# Mutating an antibody Fv against an Aeromonas DUF1413 protein

The target was a DUF1413 domain-containing protein from Aeromonas.

Target sequence: MNMLNTAQIAQAQQLVDNMAKGTYTVKQIFGTSWANVPKKNLYGKCFKDAVMNGKINNIGFNTIKSNNHNVYDIK

Starting heavy chain (HC) and light chain (LC), each numbered sequentially: VH: QVQLVQSGAEVKKPGASVKVSCKASGYSITSNGFNWVRQAPGQGLEWIGWIGIGFDNTKYNEKFKGRVTMTRDTSISTAYMELSRLRSDDTAVYYCATEAFIGKSWRFYWGQGTLVTVSS VL: DIQMTQSPSSLSASVGDRVTITCKASQNIDDDLAWFQQKPGKAPKALIYSASSLQSGVPSRFSGSGSGTDFTLTISSLQPEDFATYYCQQYYDSPLTFGQGTKLEIK

Here is the predicted structure of the unmutated complex.
């Protein structure tokens, strides 16, 4: 997996749309369903790329936490 | 206001299949998917699997893989769990459960349960 | 698979008692732990998520603590309606797994 496919982008968009305005990690956006994501580190990288490339609406990259987790702003 | 309403109790013979439904109300677009959990009489809780949002987004406990299929119909906010080749030790109450992001926190909801009895 | 071990399997306590139930994970699960209450003939009801976050509508006498592998559910002043079986569940990685349950009997 080099990037999220069309179905994964649609899933990610719906998960983002479920969240209130605020700051979140991808794990927080998924909630407990994060347990079911295979290759979580790879997914996290592909998710960041999708956000940075404008493939997912209403979300932007914020910063990296001290524990190396990416943090996103949801509008 | 999220409520999960499951289909009614079923009595099945060994070798048959059962399909349990779980209809969500007050919760459609905010669902992160549905877990299915069962509880045999006098026993603890056992995770069967999960169906997420999107196409082909399922995860099954290996114990049930090959016998379980989970589907959903988003147009009627309903998830389904089908278990095939039933045997007597599949007798249990089957629960659907979900989480929703409401009021800036995660909320967890369970259906009322569906008793499936498998007897010869 | 991540195994969840609860202690004790059962306990009896009086109204007003402080009750402590523990849950141990076979590996680190961060704080990805929930506690559920189940009364006879009823579906489980969520009490705690993220190890220590109280579900809305749950009485404040319930609290959770811990991270990593060792987790605790505490009822600070036991009430008659707290008679139930309590389960922990990890959601760190699939398959999701439950503790075997702790049956709380009220004298």
């Amino acid at each position: 997996m080099n990037m999220l496919n069309t179905a994964q982008i649609a899933q990610a968009q719906q998960l983002v749309d479920n969240m209130a305005k605020g700051t979140y990690t991808v794990k927080q956006i998924f909630g407990t369903s994060w347990a079911n994501v295979p290759k979580k580190n790879l997914y996290g990288k592909c998710f960041k790329d999708a956000v940075m490339n404008g493939k997912i609406n209403n979300i932007g990259f914020n910063t990296i936490k001290s524990n190396n987790h990416n943090v996103y702003d949801i509008k | 206001q999220v409520q999960l309403v499951q289909s009614g109790a079923e009595v099945k013979k060994p070798g048959a299949s059962v399909k349990v439904s779980c209809k969500a109300s007050g919760y459609s677009i905010t669902s992160n998917g549905f877990n299915w959990v069962r509880q045999a009489p006098g026993q603890g809780l056992e995770w069967i699997g999960w169906i997420g949002i999107g196409f082909d987004n399922t995860k099954y406990n290996e114990k049930f893989k090959g016998r379980v299929t989970m589907t959903r119909d988003t147009s009627i906010s309903t998830a389904y769990m089908e278990l095939s080749r039933l045997r007597s030790d599949d007798t249990a109450v089957y629960y659907c459960a979900t989480e929703a992001f409401i009021g800036k926190s995660w909320r967890f909801y369970w259906g009322q349960g569906t008793l499936v009895t498998v007897s010869s | 698979d991540i195994q969840m071990t609860q202690s004790p399997s059962s306990l009896s306590a009086s109204v007003g008692d402080r009750v402590t139930i523990t849950c141990k994970a076979s590996q680190n699960i961060d704080d990805d732990l929930a506690w559920f209450q189940q009364k006879p003939g009823k579906a489980p009801k969520a009490l705690i998520y993220s190890a220590s976050s109280l579900q809305s509508g749950v009485p404040s006498r319930f609290s959770g603590s811990g991270s990593g592998t060792d987790f605790t559910l505490t009822i600070s002043s036991l009430q008659p309606e707290d008679f139930a079986t309590y389960y922990c569940q990890q959601y760190y990685d699939s398959p999701l797994t439950f503790g075997q349950g702790t049956k709380l009997e009220i004298k």

Every structure, gain, loss and tie described here was computed rather than measured.

## Round 1: HC phenylalanine 55 to isoleucine and phenylalanine 101 to histidine

This pair of mutations ranked higher than the starting design and became the template for further changes. HC position 55, in CDR-H2, had no stable contact with either side chain. In CDR-H3, Phe101 had rested against target Met19, Ala20 and Tyr24, whereas the smaller, more polar histidine kept only Met19. HC Trp106 lost its contact with that methionine, but HC Lys104 gained a hydrogen bond to the backbone of target Thr23. That bond may have helped, though neither mutation could be credited alone.

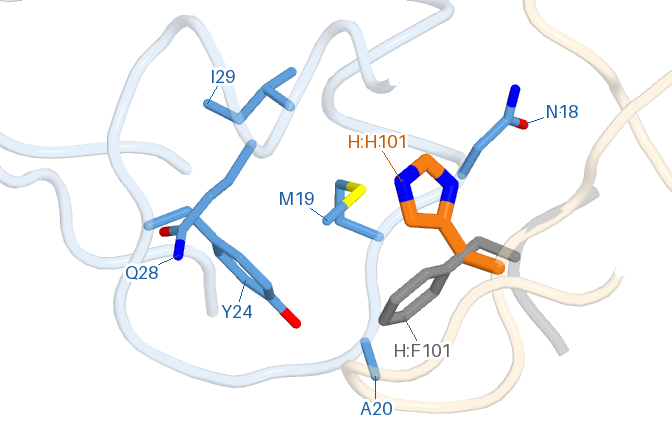
HC phenylalanine 101 (gray) to histidine (orange), with target residues including Met19, Ala20 and Tyr24 in blue. The close-ups each come from a single predicted structure, whose polar contacts are dashed; the text counts only contacts that most of the models share.

## Round 2: HC threonine 30 to glutamine

Predicted binding was essentially unchanged, so the template was kept. Both side chains only grazed target Asn18 from CDR-H1, and the longer amide found no new partner. Elsewhere, HC Glu99 gained contact with target Gly31, while the HC Lys104 hydrogen bond disappeared.

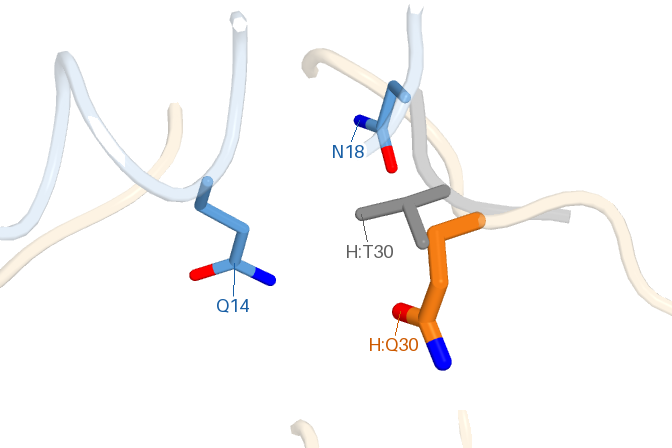
HC threonine 30 to glutamine, near target Gln14 and Asn18.

## Round 3: HC asparagine 32 to leucine and phenylalanine 108 to leucine

The double mutant ranked lower and was dropped. HC Asn32 had hydrogen-bonded to the backbone of target Phe30, which a leucine side chain cannot do. HC Phe108 had lain against target Thr32, which the smaller Leu108 scarcely reached. Either loss could have contributed.

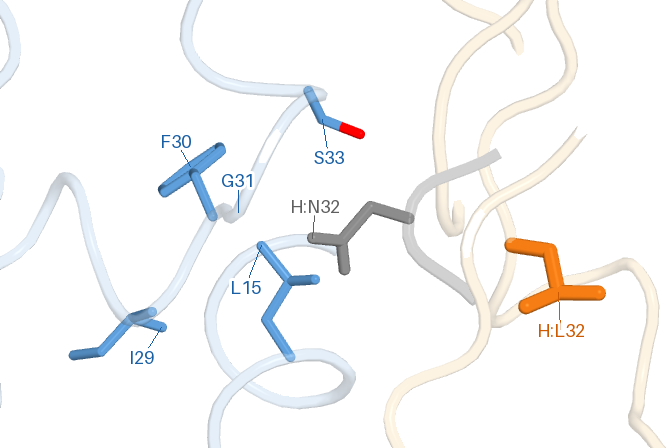
HC asparagine 32 to leucine, near target Leu15, Phe30 and Gly31.

## Round 4: LC aspartate 32 to leucine and tyrosine 91 to valine

These mutations sharply reduced predicted binding. In the template, LC Asp32 formed a salt bridge with target Lys27, and the LC Tyr91 ring pressed against target Thr32. The variant could not be placed reliably on the target. Losing the charge, the ring or both was a plausible cause.

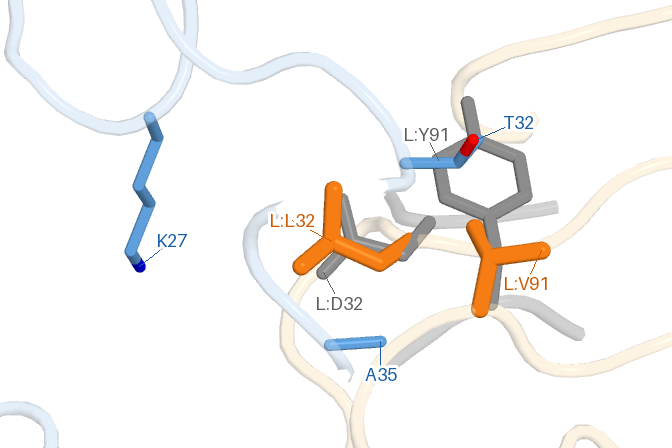
LC aspartate 32 to leucine and tyrosine 91 to valine, with target Lys27, Thr32 and Ala35.

## Round 5: LC tyrosine 91 to lysine and leucine 96 to isoleucine

This variant ranked far lower and had no dependable binding geometry. LC Leu96 had only brushed target Ala35, while the lysine replaced a ring against target Thr32 with a flexible, charged chain. Together with round 4, this suggested that LC Tyr91 mattered, although it was never mutated alone.

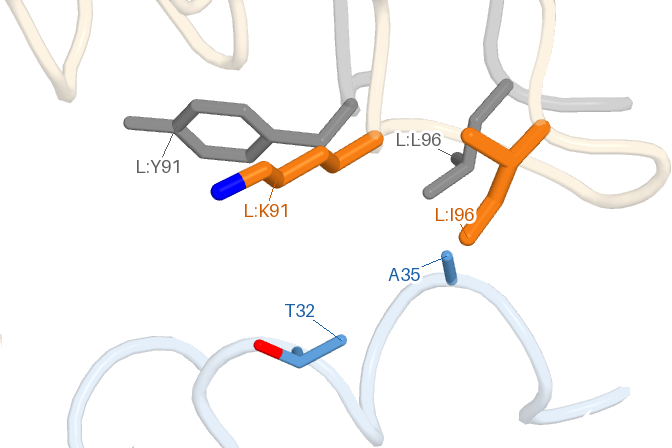
LC tyrosine 91 to lysine and leucine 96 to isoleucine, with target Thr32 and Ala35.

## Round 6: HC glutamate 99 to lysine

Reversing this CDR-H3 charge greatly reduced predicted binding. HC Glu99 had sat against target Thr32, hydrogen-bonding to both its backbone and its side chain. A carboxylate accepts hydrogen bonds, whereas lysine's ammonium group donates them. That mismatch probably explained why no convincing complex emerged.

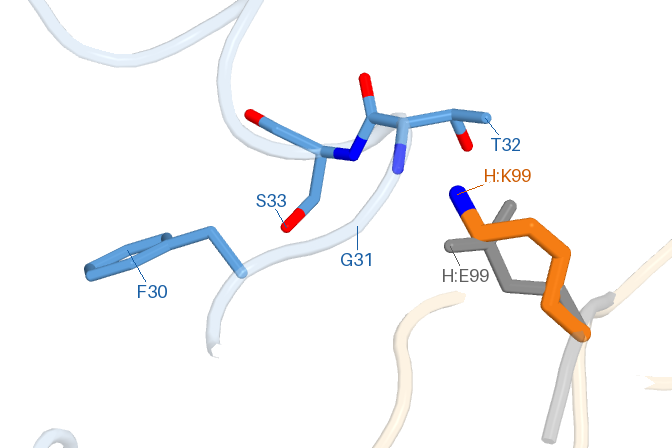
HC glutamate 99 to lysine, overlaid on the template's pose near target Phe30, Gly31, Thr32 and Ser33.

## Round 7: HC glycine 103 to methionine

Predicted binding improved, and this variant became the template. HC Gly103 had lightly touched target Ala20 and Tyr24, and the methionine made no persistent contact itself. Its neighbours changed, however: HC His101 gained contact with target Tyr24, HC Trp106 returned to target Met19, and HC Lys104 lost its bond to target Thr23. Replacing a flexible glycine may have helped indirectly by reshaping CDR-H3.

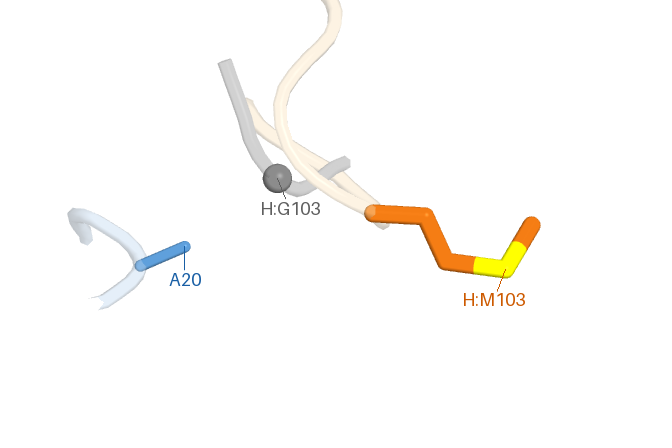
HC glycine 103 to methionine, near target Ala20.

## Round 8: HC asparagine 32 to aspartate

The mutant ranked far lower than the new template. HC Asn32 had contacted target Leu15 and bonded to the Phe30 backbone. Aspartate merely skimmed that region, and HC Trp106 lost target Met19. Although similar in shape to asparagine, aspartate lacks its hydrogen-bond donor, and its charge was probably unwelcome beside a leucine and backbone carbonyls.

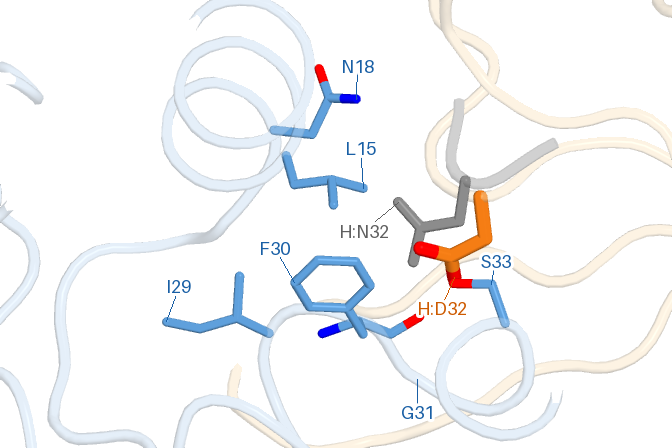
HC asparagine 32 to aspartate, near target Leu15, Ile29, Phe30 and Gly31.

## Round 9: HC glutamate 99 to lysine

Repeated on the template carrying HC Met103, this mutation again reduced predicted binding severely. The glutamate's hydrogen bonds to target Thr32 gave way to an uncertain complex, so the altered loop apparently could not compensate.

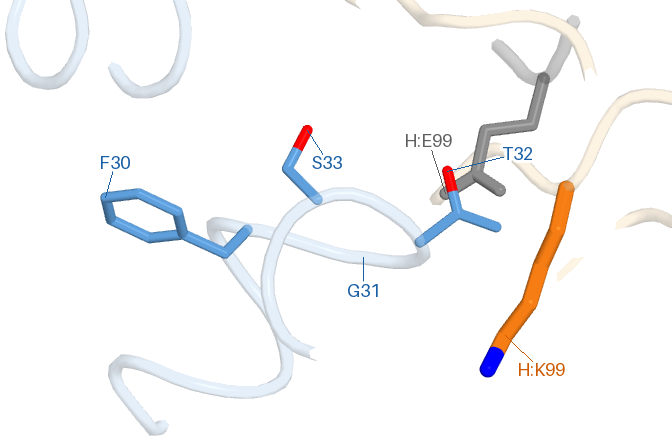
HC glutamate 99 to lysine, beside target Phe30 through Ser33.

## Round 10: HC serine 31 to asparagine

The variant ranked about level with the template and was not adopted. Serine and asparagine alike made only glancing contact with target Asn18. As at HC position 30, a lightly engaged side chain seemed to tolerate a polar replacement.

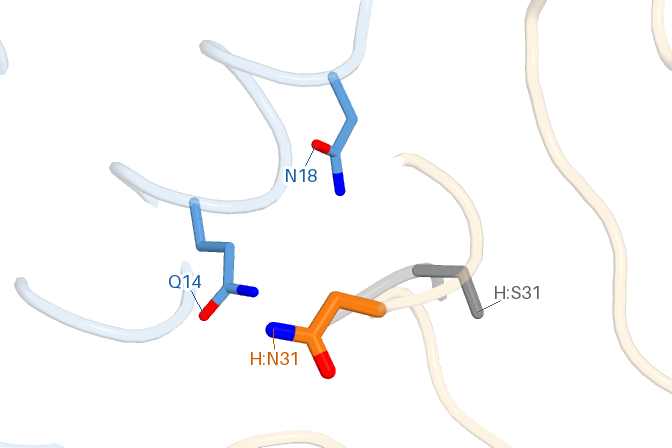
HC serine 31 to asparagine, near target Gln14 and Asn18.

## Round 11: HC isoleucine 53 to leucine

This CDR-H2 mutation reduced predicted binding. HC Ile53 had fitted against Gln11, Gln14 and Leu15 on a target helix. Leucine kept the glutamines but lost target Leu15, as did HC Asn32. Since the isomers are similarly hydrophobic, the position of the branch probably determined the fit.

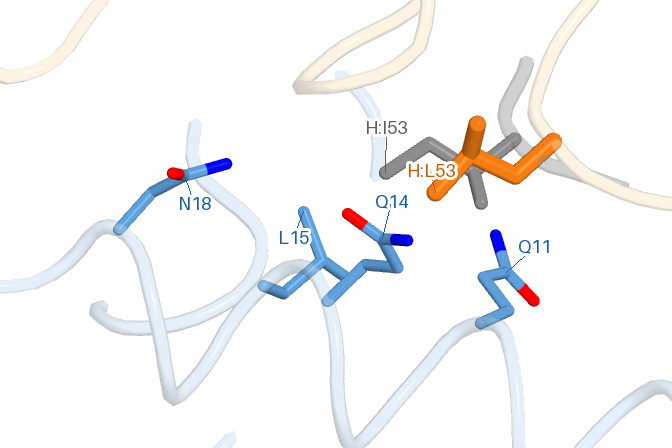
HC isoleucine 53 to leucine, with target Gln11, Gln14, Leu15 and Asn18.

## Round 12: LC tyrosine 92 to alanine and aspartate 93 to asparagine

These CDR-L3 mutations left predicted binding about the same, and the template stood. LC position 92 stayed at the fringe of target Ala35 and Lys40. LC Asn93 replaced the salt bridge to Lys40 with a hydrogen bond, suggesting that a neutral polar partner sufficed. HC Asn32 also lost its bond to target Phe30, without evident net cost.

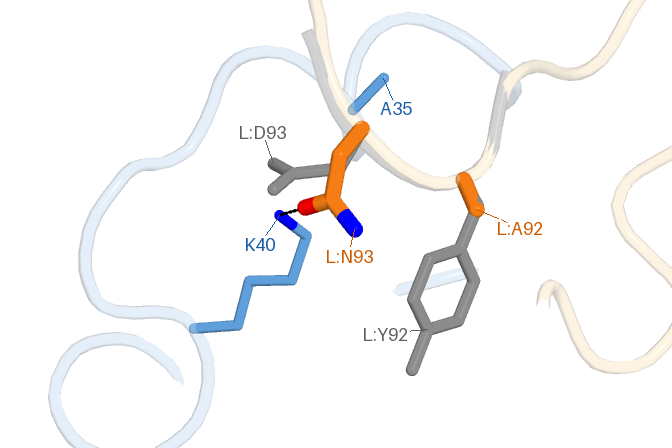
LC tyrosine 92 to alanine and aspartate 93 to asparagine, with target Ala35 and Lys40.

## Round 13: LC serine 94 to arginine

With arginine here, the design ranked far lower. LC Ser94 had formed a backbone-to-backbone hydrogen bond with target Ala35, and the mutant had no trustworthy placement. Arginine has the same backbone, but its bulk or charge may have prevented so close an approach.

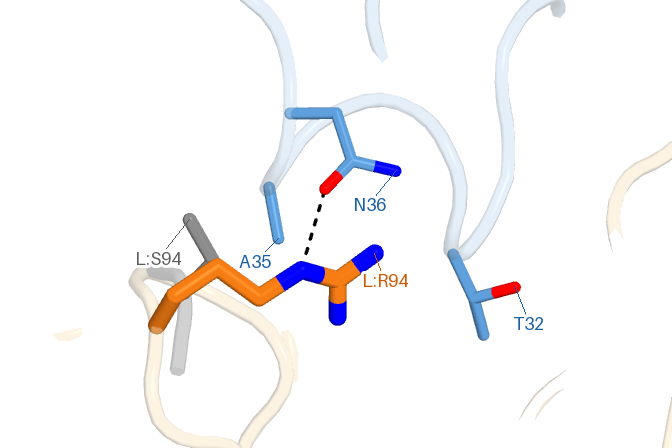
LC serine 94 to arginine, near target Thr32, Ala35 and Asn36.

## Round 14: HC histidine 101 to valine and LC serine 94 to tyrosine

Predicted binding was strongly reduced, and the modelled complex was unreliable. Valine removed the HC ring that had met target Met19 and Tyr24, while tyrosine added bulk where the LC backbone met target Ala35. Crowding at LC position 94 would fit round 13, but the effects could not be separated.

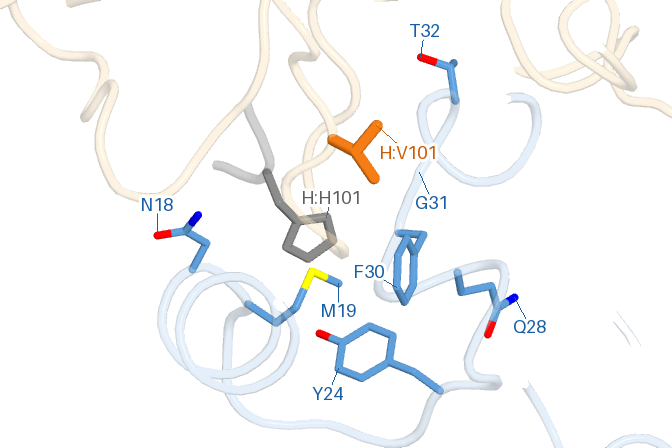
HC histidine 101 to valine, overlaid on the template's pose near target Met19, Tyr24 and Gly31.

## Round 15: HC glutamate 99 to aspartate

The shorter acid ranked higher and was carried forward as the template. The binder shifted on the target, with HC Asp99 keeping the hydrogen bond to the target Thr32 side chain, giving up the one to its backbone, and touching target Ser33. The backbone of HC Ala100 now bonded to both the backbone and side chain of Thr32, and that of HC Thr30 bonded to target Gln14.

In exchange, HC Asn32 lost target Leu15 and Phe30, and HC His101 lost target Tyr24. Removing a methylene group plausibly let the CDR-H3 backbone move closer while preserving the carboxylate.

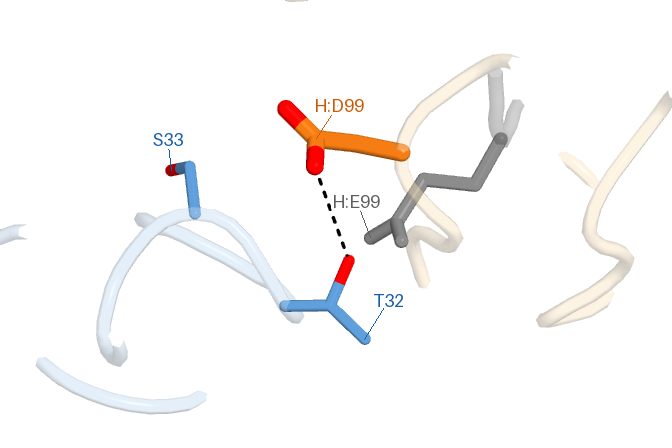
HC glutamate 99 to aspartate, with the previous binder overlaid on the new pose beside target Thr32 and Ser33.

## Round 16: HC aspartate 99 to threonine

A large reduction in predicted binding followed. HC Asp99 had engaged target Thr32 and Ser33, whereas the mutant found no well-defined arrangement. Threonine can form hydrogen bonds, but it is neutral and branched. With the lysine results, this pointed to a need for a carboxylate.

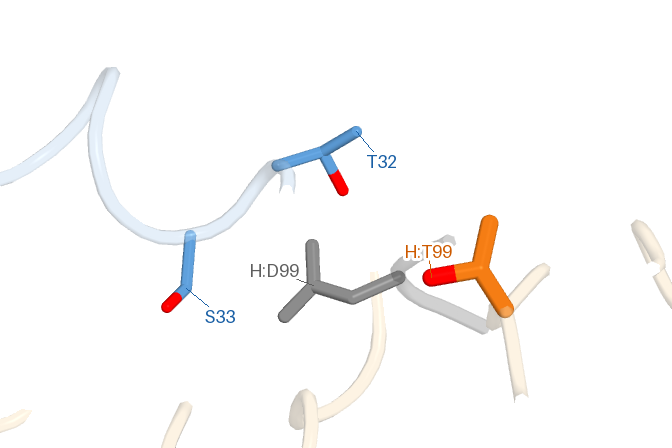
HC aspartate 99 to threonine, overlaid on the template's pose beside target Thr32 and Ser33.

## Round 17: HC phenylalanine 108 to tyrosine

Adding this hydroxyl made the design rank far lower. Both rings lay against target Thr32, so the contacts did not explain the result. A poorly accommodated polar group was one possibility.

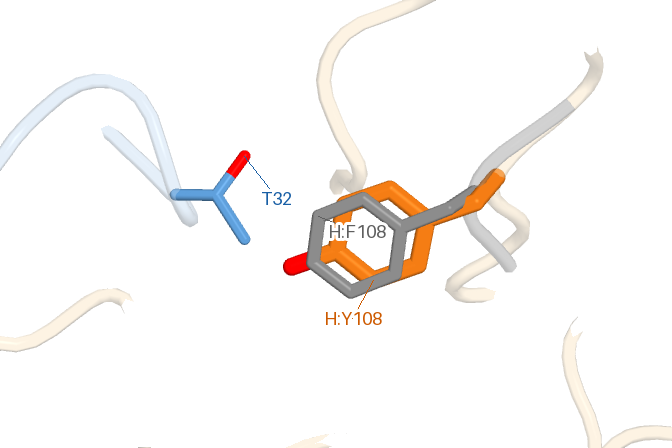
HC phenylalanine 108 to tyrosine, beside target Thr32.

## Round 18: HC methionine 103 to glycine and phenylalanine 108 to tyrosine

The combination greatly reduced predicted binding and was discarded. In the shifted template, HC Met103 covered target Met19, Ala20 and Tyr24, but glycine only grazed Ala20. HC Tyr108 hardly reached target Thr32, and HC His101 lost its hydrogen bond to the target Ile29 backbone and its contact with Gly31. A salt bridge gained between LC Asp30 and target Lys27 did not compensate. Because Tyr108 alone had been very costly, the glycine's share remained unknown.

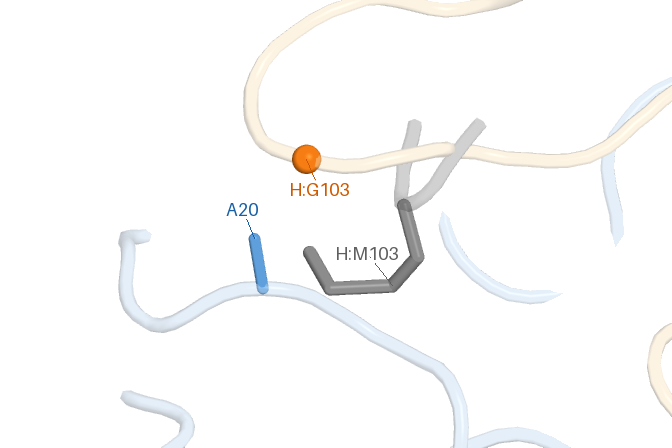
HC methionine 103 to glycine, with the previous binder overlaid on the new pose near target Ala20.

## The final design

The round 15 template was the best overall and ranked far higher than the start. It carried HC phenylalanine 55 to isoleucine, glutamate 99 to aspartate, phenylalanine 101 to histidine and glycine 103 to methionine, with the LC unchanged.

Final sequences: VH: QVQLVQSGAEVKKPGASVKVSCKASGYSITSNGFNWVRQAPGQGLEWIGWIGIGIDNTKYNEKFKGRVTMTRDTSISTAYMELSRLRSDDTAVYYCATDAHIMKSWRFYWGQGTLVTVSS VL: DIQMTQSPSSLSASVGDRVTITCKASQNIDDDLAWFQQKPGKAPKALIYSASSLQSGVPSRFSGSGSGTDFTLTISSLQPEDFATYYCQQYYDSPLTFGQGTKLEIK

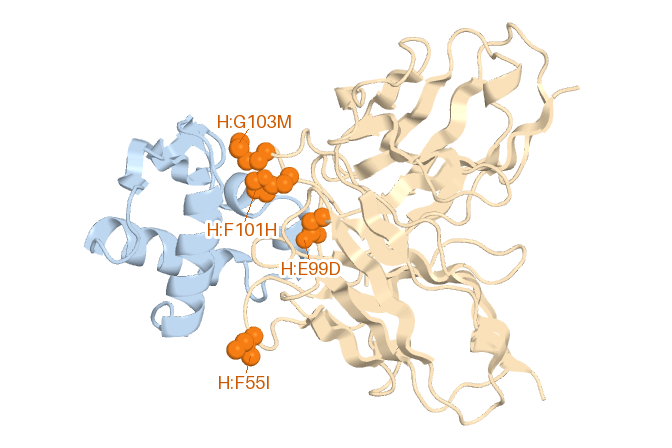
The final complex, with the target pale blue, the binder pale orange and side chains that differ from the start as orange spheres.

## What the predictions favored

The interface centred on target Thr32. Around it, the predictions favored an acid at HC 99, preferably aspartate, a close approach by the HC Ala100 backbone, phenylalanine at HC 108 and probably tyrosine at LC 91. Target Met19, Ala20, Tyr24 and Gly31 suited the rings and hydrophobic side chains of HC His101, Ile102, Met103 and Trp106. The target helix bearing Leu15 preferred isoleucine to leucine at HC 53, while HC Trp50 and Lys59, never varied, met target Asn36.

On the LC, a small residue appeared best at position 94, where the backbone bonded to target Ala35. Target Lys27 paired with LC Asp32, and target Lys40 accepted an acid or an amide at LC 93. HC 30, HC 31 and LC 92 tolerated the replacements tried. The clearest things to avoid were lysine or threonine at HC 99, aspartate at HC 32, tyrosine at HC 108 and bulky side chains at LC 94.